# Designing a minibinder against a bacterial DUF4434 protein

This site poses a mixed chemical problem. It is built mostly from loops, with exposed aromatic rings sitting beside acidic and basic side chains, so a binder has to cover greasy surface without stranding the polar groups next to it. The target is a bacterial DUF4434 domain-containing protein, and the binder is a 73-residue miniprotein. All structures here are computed, and every effect on binding is read from those models rather than measured.

Target sequence: MRISGTFLDEITHDIPSNNWGRAEWAEDFRIMKSIGIDTVIMIRAGVGRTAVCPSQVLSEQADIFPVYEDLVELFLDLAEENEMAFFFGTYDSATRPSRERTLDQEVQLGKDFIDEVWQKYGHRSAFKGWYLTFELGKMEKHRVECLRQLGAHCKGLSPHLPNMISPYLHGRKLVDDPISLDQHCEDWNEILGVLAGAVDIVAFQDGQVDYDDLPDFLRANRELITKHGMQAWSNVESFDRDVPFDFPPLDWRKLWWKMQAAEQSGVEKLITFEFSHFMSPNSCWPAAKNLFNRYCDHLRKAGELD

Starting binder: IIFINFDQMSKETVLKLLKLMVRKLDDVIRNPGPDSPPRIPILRKNIRMAIEHIEREGYEIDPEIRRYIERYR

Predicted starting complex, target first:
């Protein structure tokens, strides 16, 4: 099973932008297609005061910086040209529950933006789903309810399109007090029960737990997701959390091992965060080119690359 | 994608991580290699995020941390 989907991350929360335009993105999409990527997921259309596309809603309600280019049009153009499914990542205000915003206010901003997006881009042939960009790791009532309401809103506009989330794990590489597998399963059984009917695809991030624990979490996650009538993917992270603080491209042997563990869990698809920074020969990381070369060697040996 | 979650860490851990990130940044700058260009902006961003968290939480800080905040804010 090869990686057949990737996030697109131009508005970086944790990584500086590459400042790519059409020429750079077009070359990278061509390479993605050449290795069997058929799905691209824009991780978010905006975060805080930054956005990847012009938006009257966000300009009026989120005081966003000027947008220099409509990257959504660019990504949709390239997805159409390369026969890829495009998942639209929603807006993240980057606020905690604030003294100035209630749950209802946050949800209404998200709905208004989703309406604008659907009106502007929903007719495009590559527009094949929504990515609900809020990330969740454990039971948090406010965020779960926000995801449920925004997912239901997308279903009202586009009942034929799937909604996707990519949750994280409260593993040792992320938190001081790592979650037990049993507590993780209790939380996610409840969370997925609330999200049923609003979310269709769940792709857990795989980097926050130790390698010794990862197979058990992958199996448990796949079982829980399937139990609630959802499709299970795995977000096989292509960056290294074992090299702290600068998060370089992952060692090929670790990426390969995680791909095998995810396949053995019974997930339907492998996606990654994310090709352009960590696996592309065009990355600002020299090591990403070498990861690409080792990945391609593997695909050729498996008969999955010409 | 969540890389570092300072809200889920103790004061002691956040302050320790800031010191380690500054030392790593200094080492990368002093010993440049082909990987230095992409590492430096990421380390600087993570240091700034730690500083913003420390200031938001109002942590008591020692002189070493104060110097890092002044240098890297």
């Amino acid at each position: 099973m090869r990686i057949s989907g990737t996030f697109l991350d131009e508005i970086t929360h944790d990584i500086p932008s590459n400042n790519w335009g059409r020429a750079e993105w077009a070359e990278d999409f061509r390479i993605m297609k050449s290795i069997g990527i058929d799905t691209v997921i824009m991780i978010r259309a905006g975060v805080g005061r930054t956005a990847v596309c012009p938006s009257q809603v966000l300009s009026e309600q989120a005081d966003i910086f000027p947008v220099y280019e409509d990257l959504v049009e660019l990504f949709l153009d390239l997805a159409e040209e390369n026969e890829m499914a495009f998942f639209f990542g929603t807006y993240d205000s980057a606020t905690r529950p604030s003294r100035e915003r209630t749950l209802d206010q946050e949800v209404q901003l998200g709905k208004d933006f989703i309406d604008e997006v659907w009106q502007k881009y929903g007719h495009r042939s590559a527009f094949k789903g929504w990515y609900l960009t809020f990330e969740l790791g454990k039971m948090e009532k406010h965020r779960v309810e926000c995801l449920r309401q925004l997912g239901a809103h997308c279903k009202g506009l586009s009942p034929h399109l799937p909604n996707m989330i990519s949750p994280y794990l409260h593993g040792r590489k992320l938190v001081d007090d790592p979650i037990s597998l049993d507590q993780h399963c209790e939380d996610w059984n409840e969370i997925l029960g609330v999200l049923a009917g609003a979310v269709d695809i769940v792709a857990f991030q795989d980097g926050q737990v130790d390698y010794d624990d990862l197979p058990d979490f992958l199996r448990a996650n796949r079982e829980l997701i399937t139990k609630h009538g959802m499709q299970a993917w795995s977000n096989v992270e292509s960056f290294d959390r074992d090299v702290p603080f600068d998060f370089p491209p992952l060692d090929w042997r670790k990426l390969w091992w995680k791909m095998q563990a995810a396949e053995q869990s019974g997930v339907e698809k492998l996606i990654t965060f994310e090709f352009s920074h960590f696996m592309s020969p065009n990355s600002c990381w020299p090591a990403a080119k070498n990861l690409f070369n080792r990945y391609c060697d593997h695909l050729r040996k498996a008969g999955e690359l010409d | 994608i969540i890389f570092i979650n300072f809200d889920q860490m103790s004061k002691e851990t956040v302050l320790k991580l800031l010191k380690l990130m500054v030392r790593k940044l200094d080492d990368v700058i002093r010993n440049p290699g082909p990987d230095s260009p992409p590492r430096i902006p990421i380390l600087r961003k993570n240091i700034r995020m730690a500083i913003e968290h420390i200031e938001r939480e109002g942590y008591e800080i020692d002189p070493e941390i104060r110097r890092y905040i002044e240098r890297y804010r």

At the start, the binder's N-terminal loop runs from target F239 and F273 across to target D176. Helix 1 lies against target F245, while helix 2 reaches target P16, D246 and W285. Each candidate is built on the running best and compared with it.

## The N-terminal loop

Here I to N at position 1 is examined. Predicted binding is enhanced, and this candidate becomes the running best. Binder I1 rests against target I43, Q205, F239 and F273, with its backbone hydrogen bonded to E135. N1 stays against target I43, makes a hydrogen bond of its own to E135, and bonds through its backbone to R241.

Binder F3 loses contact with target D14, and binder I42 with target W285, yet the trade is favorable. The likely reason is that this pocket is partly polar, and an amide can satisfy groups that a hydrocarbon cannot.

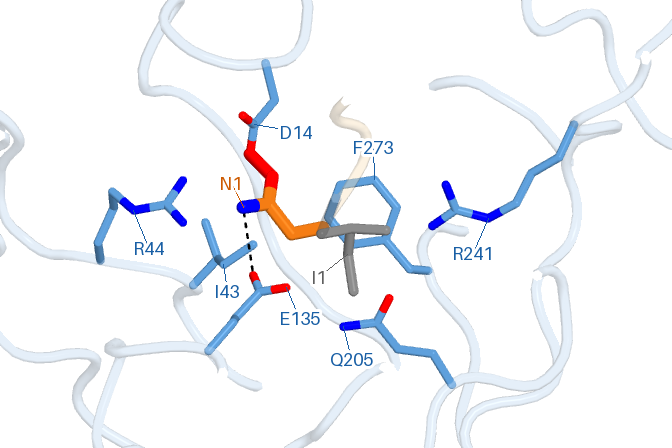
I to N at position 1 near target I43, E135, Q205 and R241, with the old side chain gray, the new one orange and target residues blue. Throughout, dashed lines are the polar contacts of just the one model drawn; only those that persist from model to model count as bonds in the text.

The verdict on M to H at position 9 is greatly reduced predicted binding. Binder M9, in the loop, only grazes target L174 and D176, yet with H9 the binder has no reliable placement at all. Such light contacts do not explain so large a loss. Methionine may help shape the loop, but that is a guess.

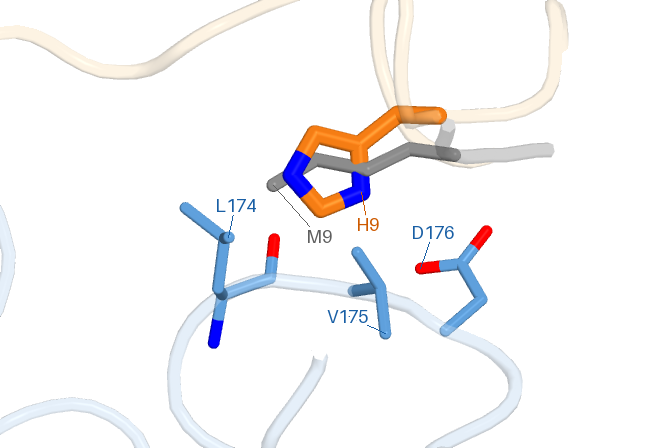
M to H at position 9, beside target L174, V175 and D176.

All told, the variant with D to R at position 7 is predicted to bind more weakly. Binder D7 forms a salt bridge from the loop to target R96, whereas R7 finds no lasting partner. A new contact between binder I2 and target D14 does not compensate. Reversing the charge presumably turns an attraction into a repulsion, and the arginine swings away.

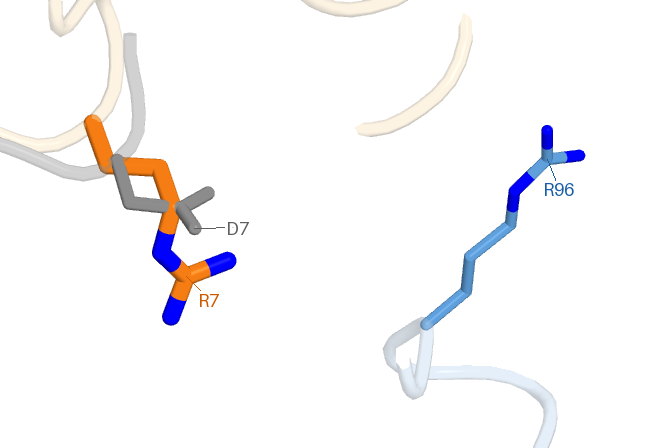
D to R at position 7, with target R96.

Mutating I to D at position 4 sharply weakens predicted binding. Binder I4 nestles against target F245 and F247, and the D4 candidate gives no trustworthy complex. A carboxylate is costly to strip of water, and the two phenyl rings offer little in return, which probably accounts for the result.

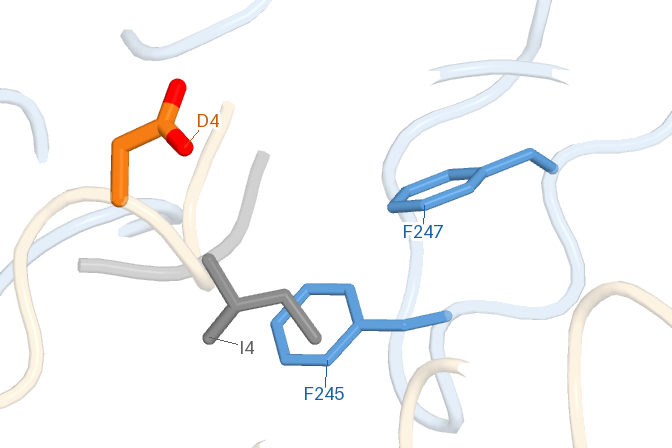
I to D at position 4, overlaid on the earlier design's pose, with target F245 and F247.

## Helix 2 and the surrounding contacts

After P to L at position 38, predicted binding deteriorates. Binder P38 in helix 2 sits against target C284 and W285, and L38 touches the same residues. The losses lie elsewhere: binder I4 leaves target F245, binder L43 leaves target D246, and binder N46 drops its hydrogen bond to the F245 backbone. The bulkier leucine may shift the helix enough to loosen these contacts, so a mutation can keep its own partners and still cost its neighbors theirs.

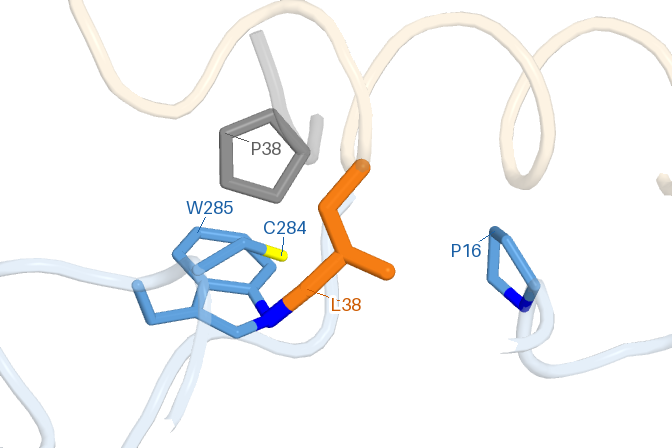
P to L at position 38, near target P16, C284 and W285.

Q to I at position 8, in the binder's loop, weakens predicted binding. Binder Q8 hydrogen bonds to target K138 while lying against H170 and V175. I8 keeps the packing and adds target L174, but cannot make the hydrogen bond, and binder N5 loses its own contact with L174.

There are gains too: binder I2 makes a backbone hydrogen bond to target Q205, and binder F3 and I42 recover target D14 and W285. Since the candidate still falls behind, the polar tip of glutamine seems to be worth more than the extra packing.

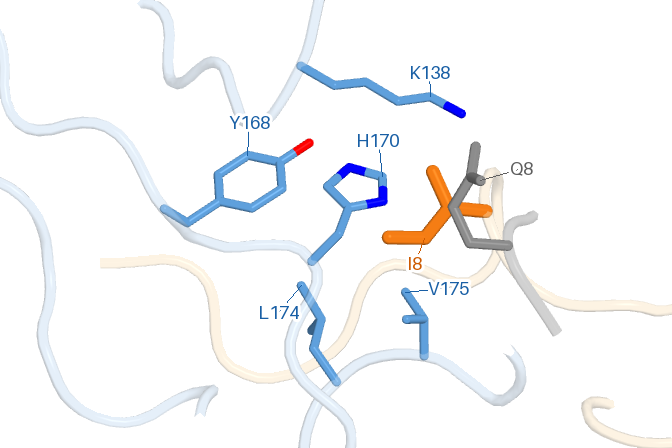
Q to I at position 8, with target K138, H170, L174 and V175.

Next comes N to I at position 46, which greatly diminishes predicted binding. From helix 2, binder N46 hydrogen bonds to the backbone of target F245. With I46, the model cannot settle on a bound arrangement. Isoleucine is similar in size but has no side-chain donor or acceptor, so it would probably cover a polar backbone group without satisfying it.

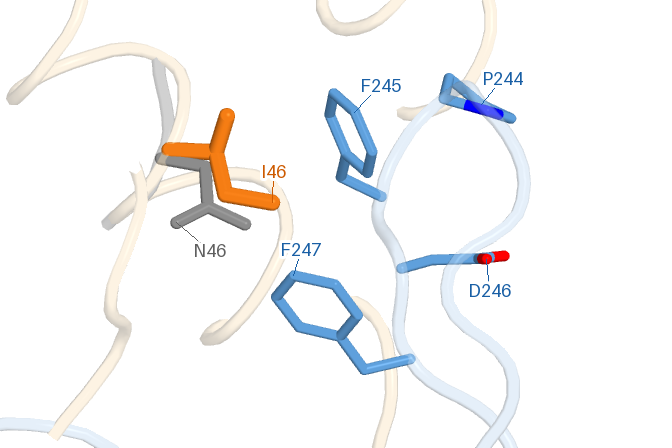
N to I at position 46, overlaid on the earlier design's pose, with target P244, F245, D246 and F247.

For I to Q at position 2, K to Y at position 24 and R to H at position 39 together, the verdict is much poorer predicted binding. In this model of the running best, binder I2 is tucked among target I15, F239, F247, F273 and F278. Binder K24 in helix 1 touches target P244, binder R39 in helix 2 touches target W285, and both form salt bridges with target D246.

The candidate has no dependable pose. It puts an amide into a greasy cluster and removes positive charge around D246. Either could be damaging, and the blame cannot be assigned to one mutation.

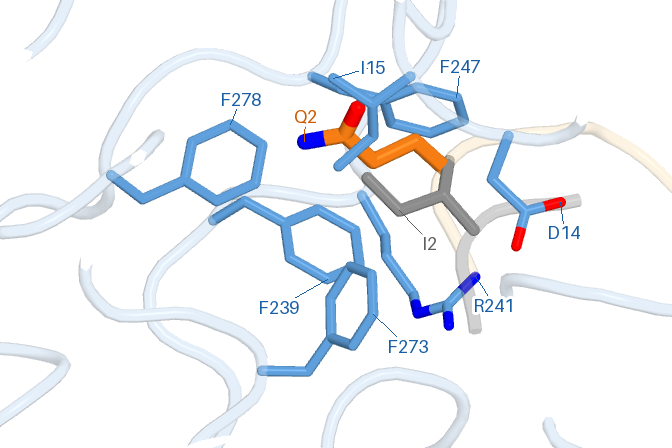
I to Q at position 2, overlaid on the earlier design's pose, with target I15, F239, F247, F273 and F278.

Taken together, P to R at position 34, R to K at position 39 and R to K at position 56 give a variant predicted to bind far more weakly. Binder P34, in the loop before helix 2, just brushes target P286. Binder R39 lies against target W285 and pairs with D246, while binder R56, further along helix 2, sits near the like charge of target R96.

Again no convincing complex emerges, although both lysines preserve charge. Losing proline's rigidity or arginine's flat guanidinium group could matter. Position 39 changes in this candidate and the previous one, which makes it a suspect, but it is never tested alone.

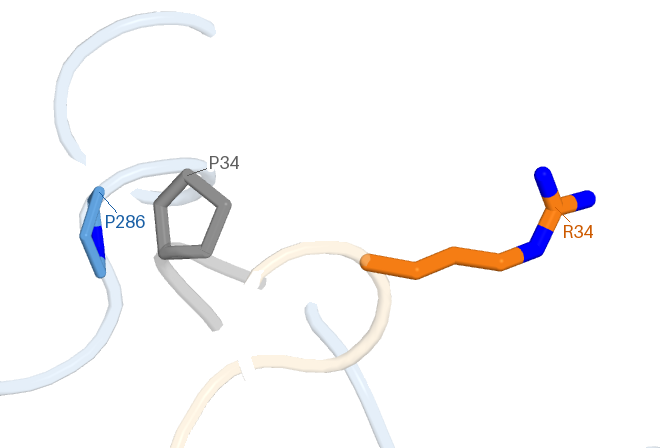
P to R at position 34, overlaid on the earlier design's pose, with target P286.

## Around target F245 and P16

Combining F to L at position 3, L to D at position 17 and P to S at position 41 greatly strengthens predicted binding, and all three carry forward in the new running best. Binder F3 lies against target Y168 in the preceding model, whereas L3 sits on F239 and F247 and makes a backbone hydrogen bond to R241. In helix 1, L17 touches target V243 and F245, and D17 keeps only F245. In helix 2, S41 touches target P16 just as P41 does.

Elsewhere, binder L20 gains target F245 while binder I4 loses it, and binder K24 and K45 gain hydrogen bonds to the backbones of target P244 and T12, respectively. Leucine may seat the loop better, and removing a proline may relax helix 2. No mutation is isolated, so none can take the credit, and D17 could even be a cost that the others outweigh.

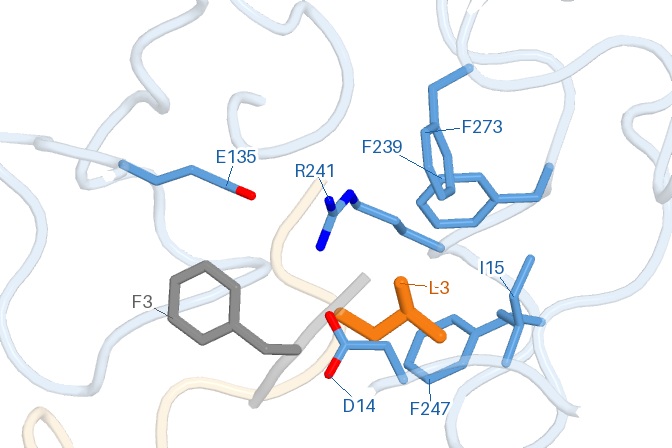
F to L at position 3, with target D14, I15, F239, R241 and F247.

With L to M at position 43, predicted binding deteriorates severely. Binder L43 in helix 2 presses against target F245 and D246, which M43 hardly reaches. Binder K24 loses its bond to the target P244 backbone, binder R39 its packing on D246, and binder S41 its contact with P16, although binder M49 picks up target D14. Branched leucine apparently fills this spot in a way that slender, flexible methionine cannot.

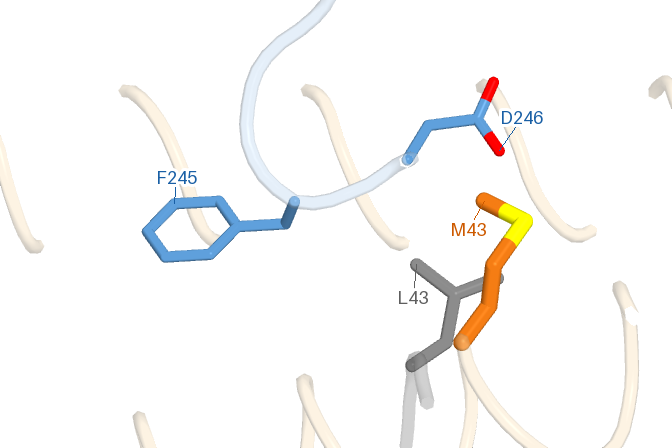
L to M at position 43, against target F245 and D246.

S to A at position 41, also in helix 2, strengthens predicted binding and joins the running best. Both side chains touch target P16, so the contacts alone do not explain the gain. Alanine favors helices more than serine does, and its methyl group plausibly suits a nonpolar proline ring better than a hydroxyl.

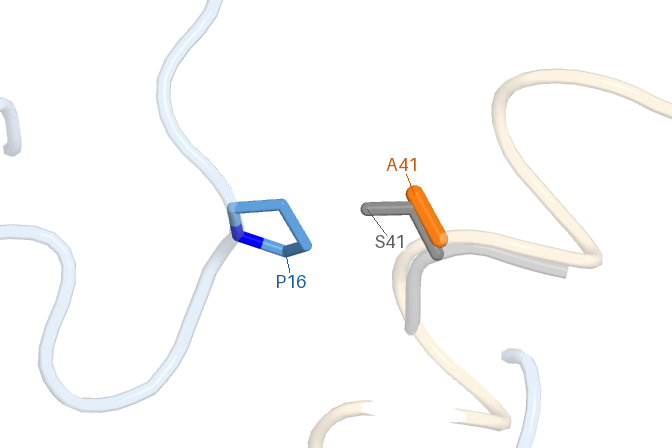
S to A at position 41, beside target P16.

Here the mutation is M to R at position 21. Predicted binding is essentially unaffected, and the running best keeps methionine. Both M21 and R21 reach from helix 1 to target F245, arginine presumably using its hydrocarbon stem. Binder L3 gains a backbone hydrogen bond to target D14 and binder M49 also contacts D14, while binder N46 loses its bond to the F245 backbone. These shifts seem to roughly cancel.

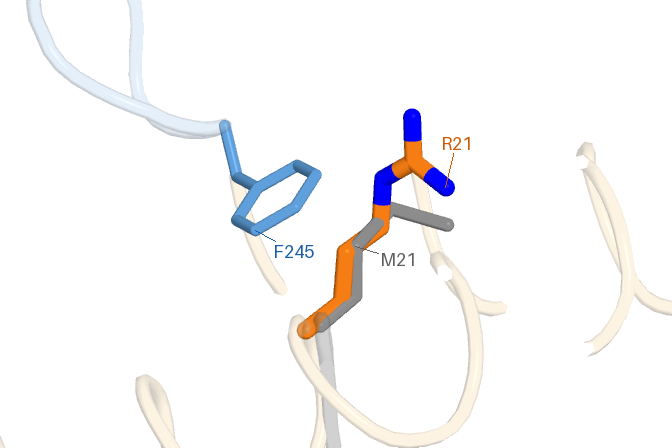
M to R at position 21, with target F245.

## Target D176, the T12 loop and the aromatic patch

The verdict on S to V at position 10 is a steep fall in predicted binding. Binder S10, in the loop leading into helix 1, hydrogen bonds to target D176 through both backbone and side chain. The V10 candidate cannot be placed with any confidence. Valine removes the hydroxyl and crowds the carboxylate with a nonpolar branch, which likely undoes this anchor.

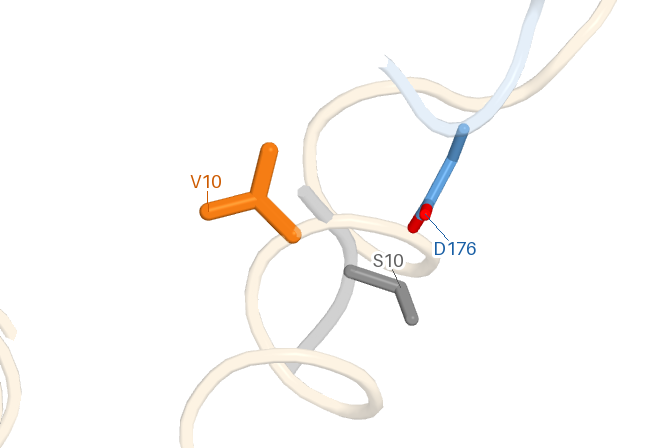
S to V at position 10, overlaid on the earlier design's pose, with target D176.

Overall, the variant with I to L at position 4, K to R at position 45 and E to S at position 57 is predicted to bind about as well as the running best, and is not carried forward. Binder L4 rests on target F247 as I4 does, consistent with a need for hydrophobic character there. In helix 2, R45 keeps lysine's hydrogen bonds to the backbones of target T12 and H13 and its packing on H13, I15 and P16, but leaves D14.

Binder S57 gives up the salt bridge that E57 makes with target R96, and binder R56 loses its own with target E100. Those ion pairs may be dispensable, though opposing effects could be hidden within the combination.

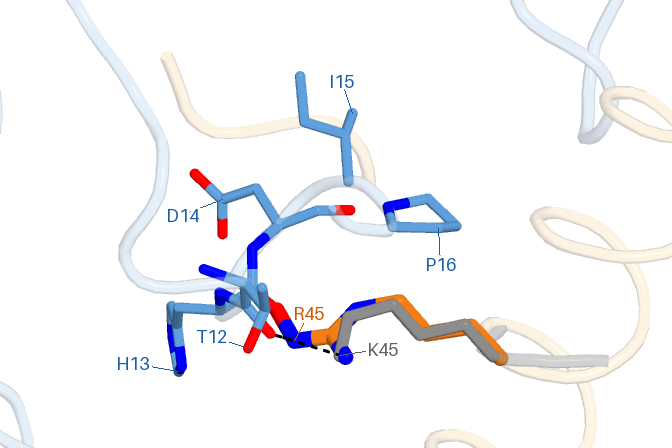
K to R at position 45, along target T12, H13, D14, I15 and P16.

Mutating L to P at position 3 weakens predicted binding. Binder L3 touches target D14, F239 and F247 and bonds through its backbone to R241. P3 keeps all of this except F239, but its neighbor I2 loses a backbone hydrogen bond to target E135 and its packing on Y168 and L174. Proline's short reach and constrained backbone probably pull the loop out of position.

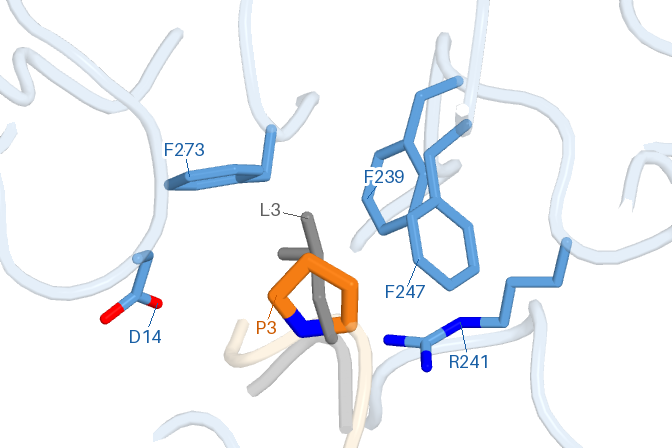
L to P at position 3, with target D14, F239, R241 and F247.

## What the target asks of a binder

The best design overall carries I to N at position 1, F to L at position 3, L to D at position 17 and P to A at position 41, the last by way of serine. It is predicted to bind far better than the starting binder, with a confidently modelled interface.

Final binder: NILINFDQMSKETVLKDLKLMVRKLDDVIRNPGPDSPPRIAILRKNIRMAIEHIEREGYEIDPEIRRYIERYR

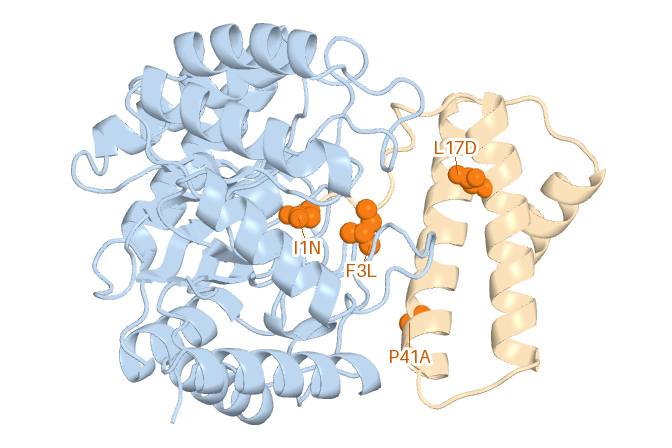
The whole final complex, with the target pale blue, the binder pale orange and side chains that differ from the start as orange spheres.

In the N-terminal loop, the predictions favor a polar amide at binder position 1, which in the final model hydrogen bonds to target N235 and E237. Hydrophobic residues should follow it: isoleucine at 2, leucine at 3 against target F239 and F247, and isoleucine or probably leucine at 4. The loop's placement varies between models, so trust this pattern more than any exact pairing. Further along, keep binder M9, the polar tip of Q8 and the hydroxyl of S10, which anchors to target D176.

On the helices, the models favor binder L43 against target F245 and D246, N46 at the F245 backbone, compact P38 against W285, and alanine at 41 against P16. Binder K24 and R39 are worth keeping as partners for target D246, though the evidence comes only from combined mutations. Position 21 accepts either long side chain tried, and position 45 appears to accept either lysine or arginine.

The predictions argue against proline at binder position 3, an acid at 4, arginine at 7, histidine at 9, and nonpolar replacements for the hydrogen bonding side chains at 8, 10 and 46. Even hydrophobic swaps at 38 and 43 are disfavored, which suggests that this target cares about shape as well as grease.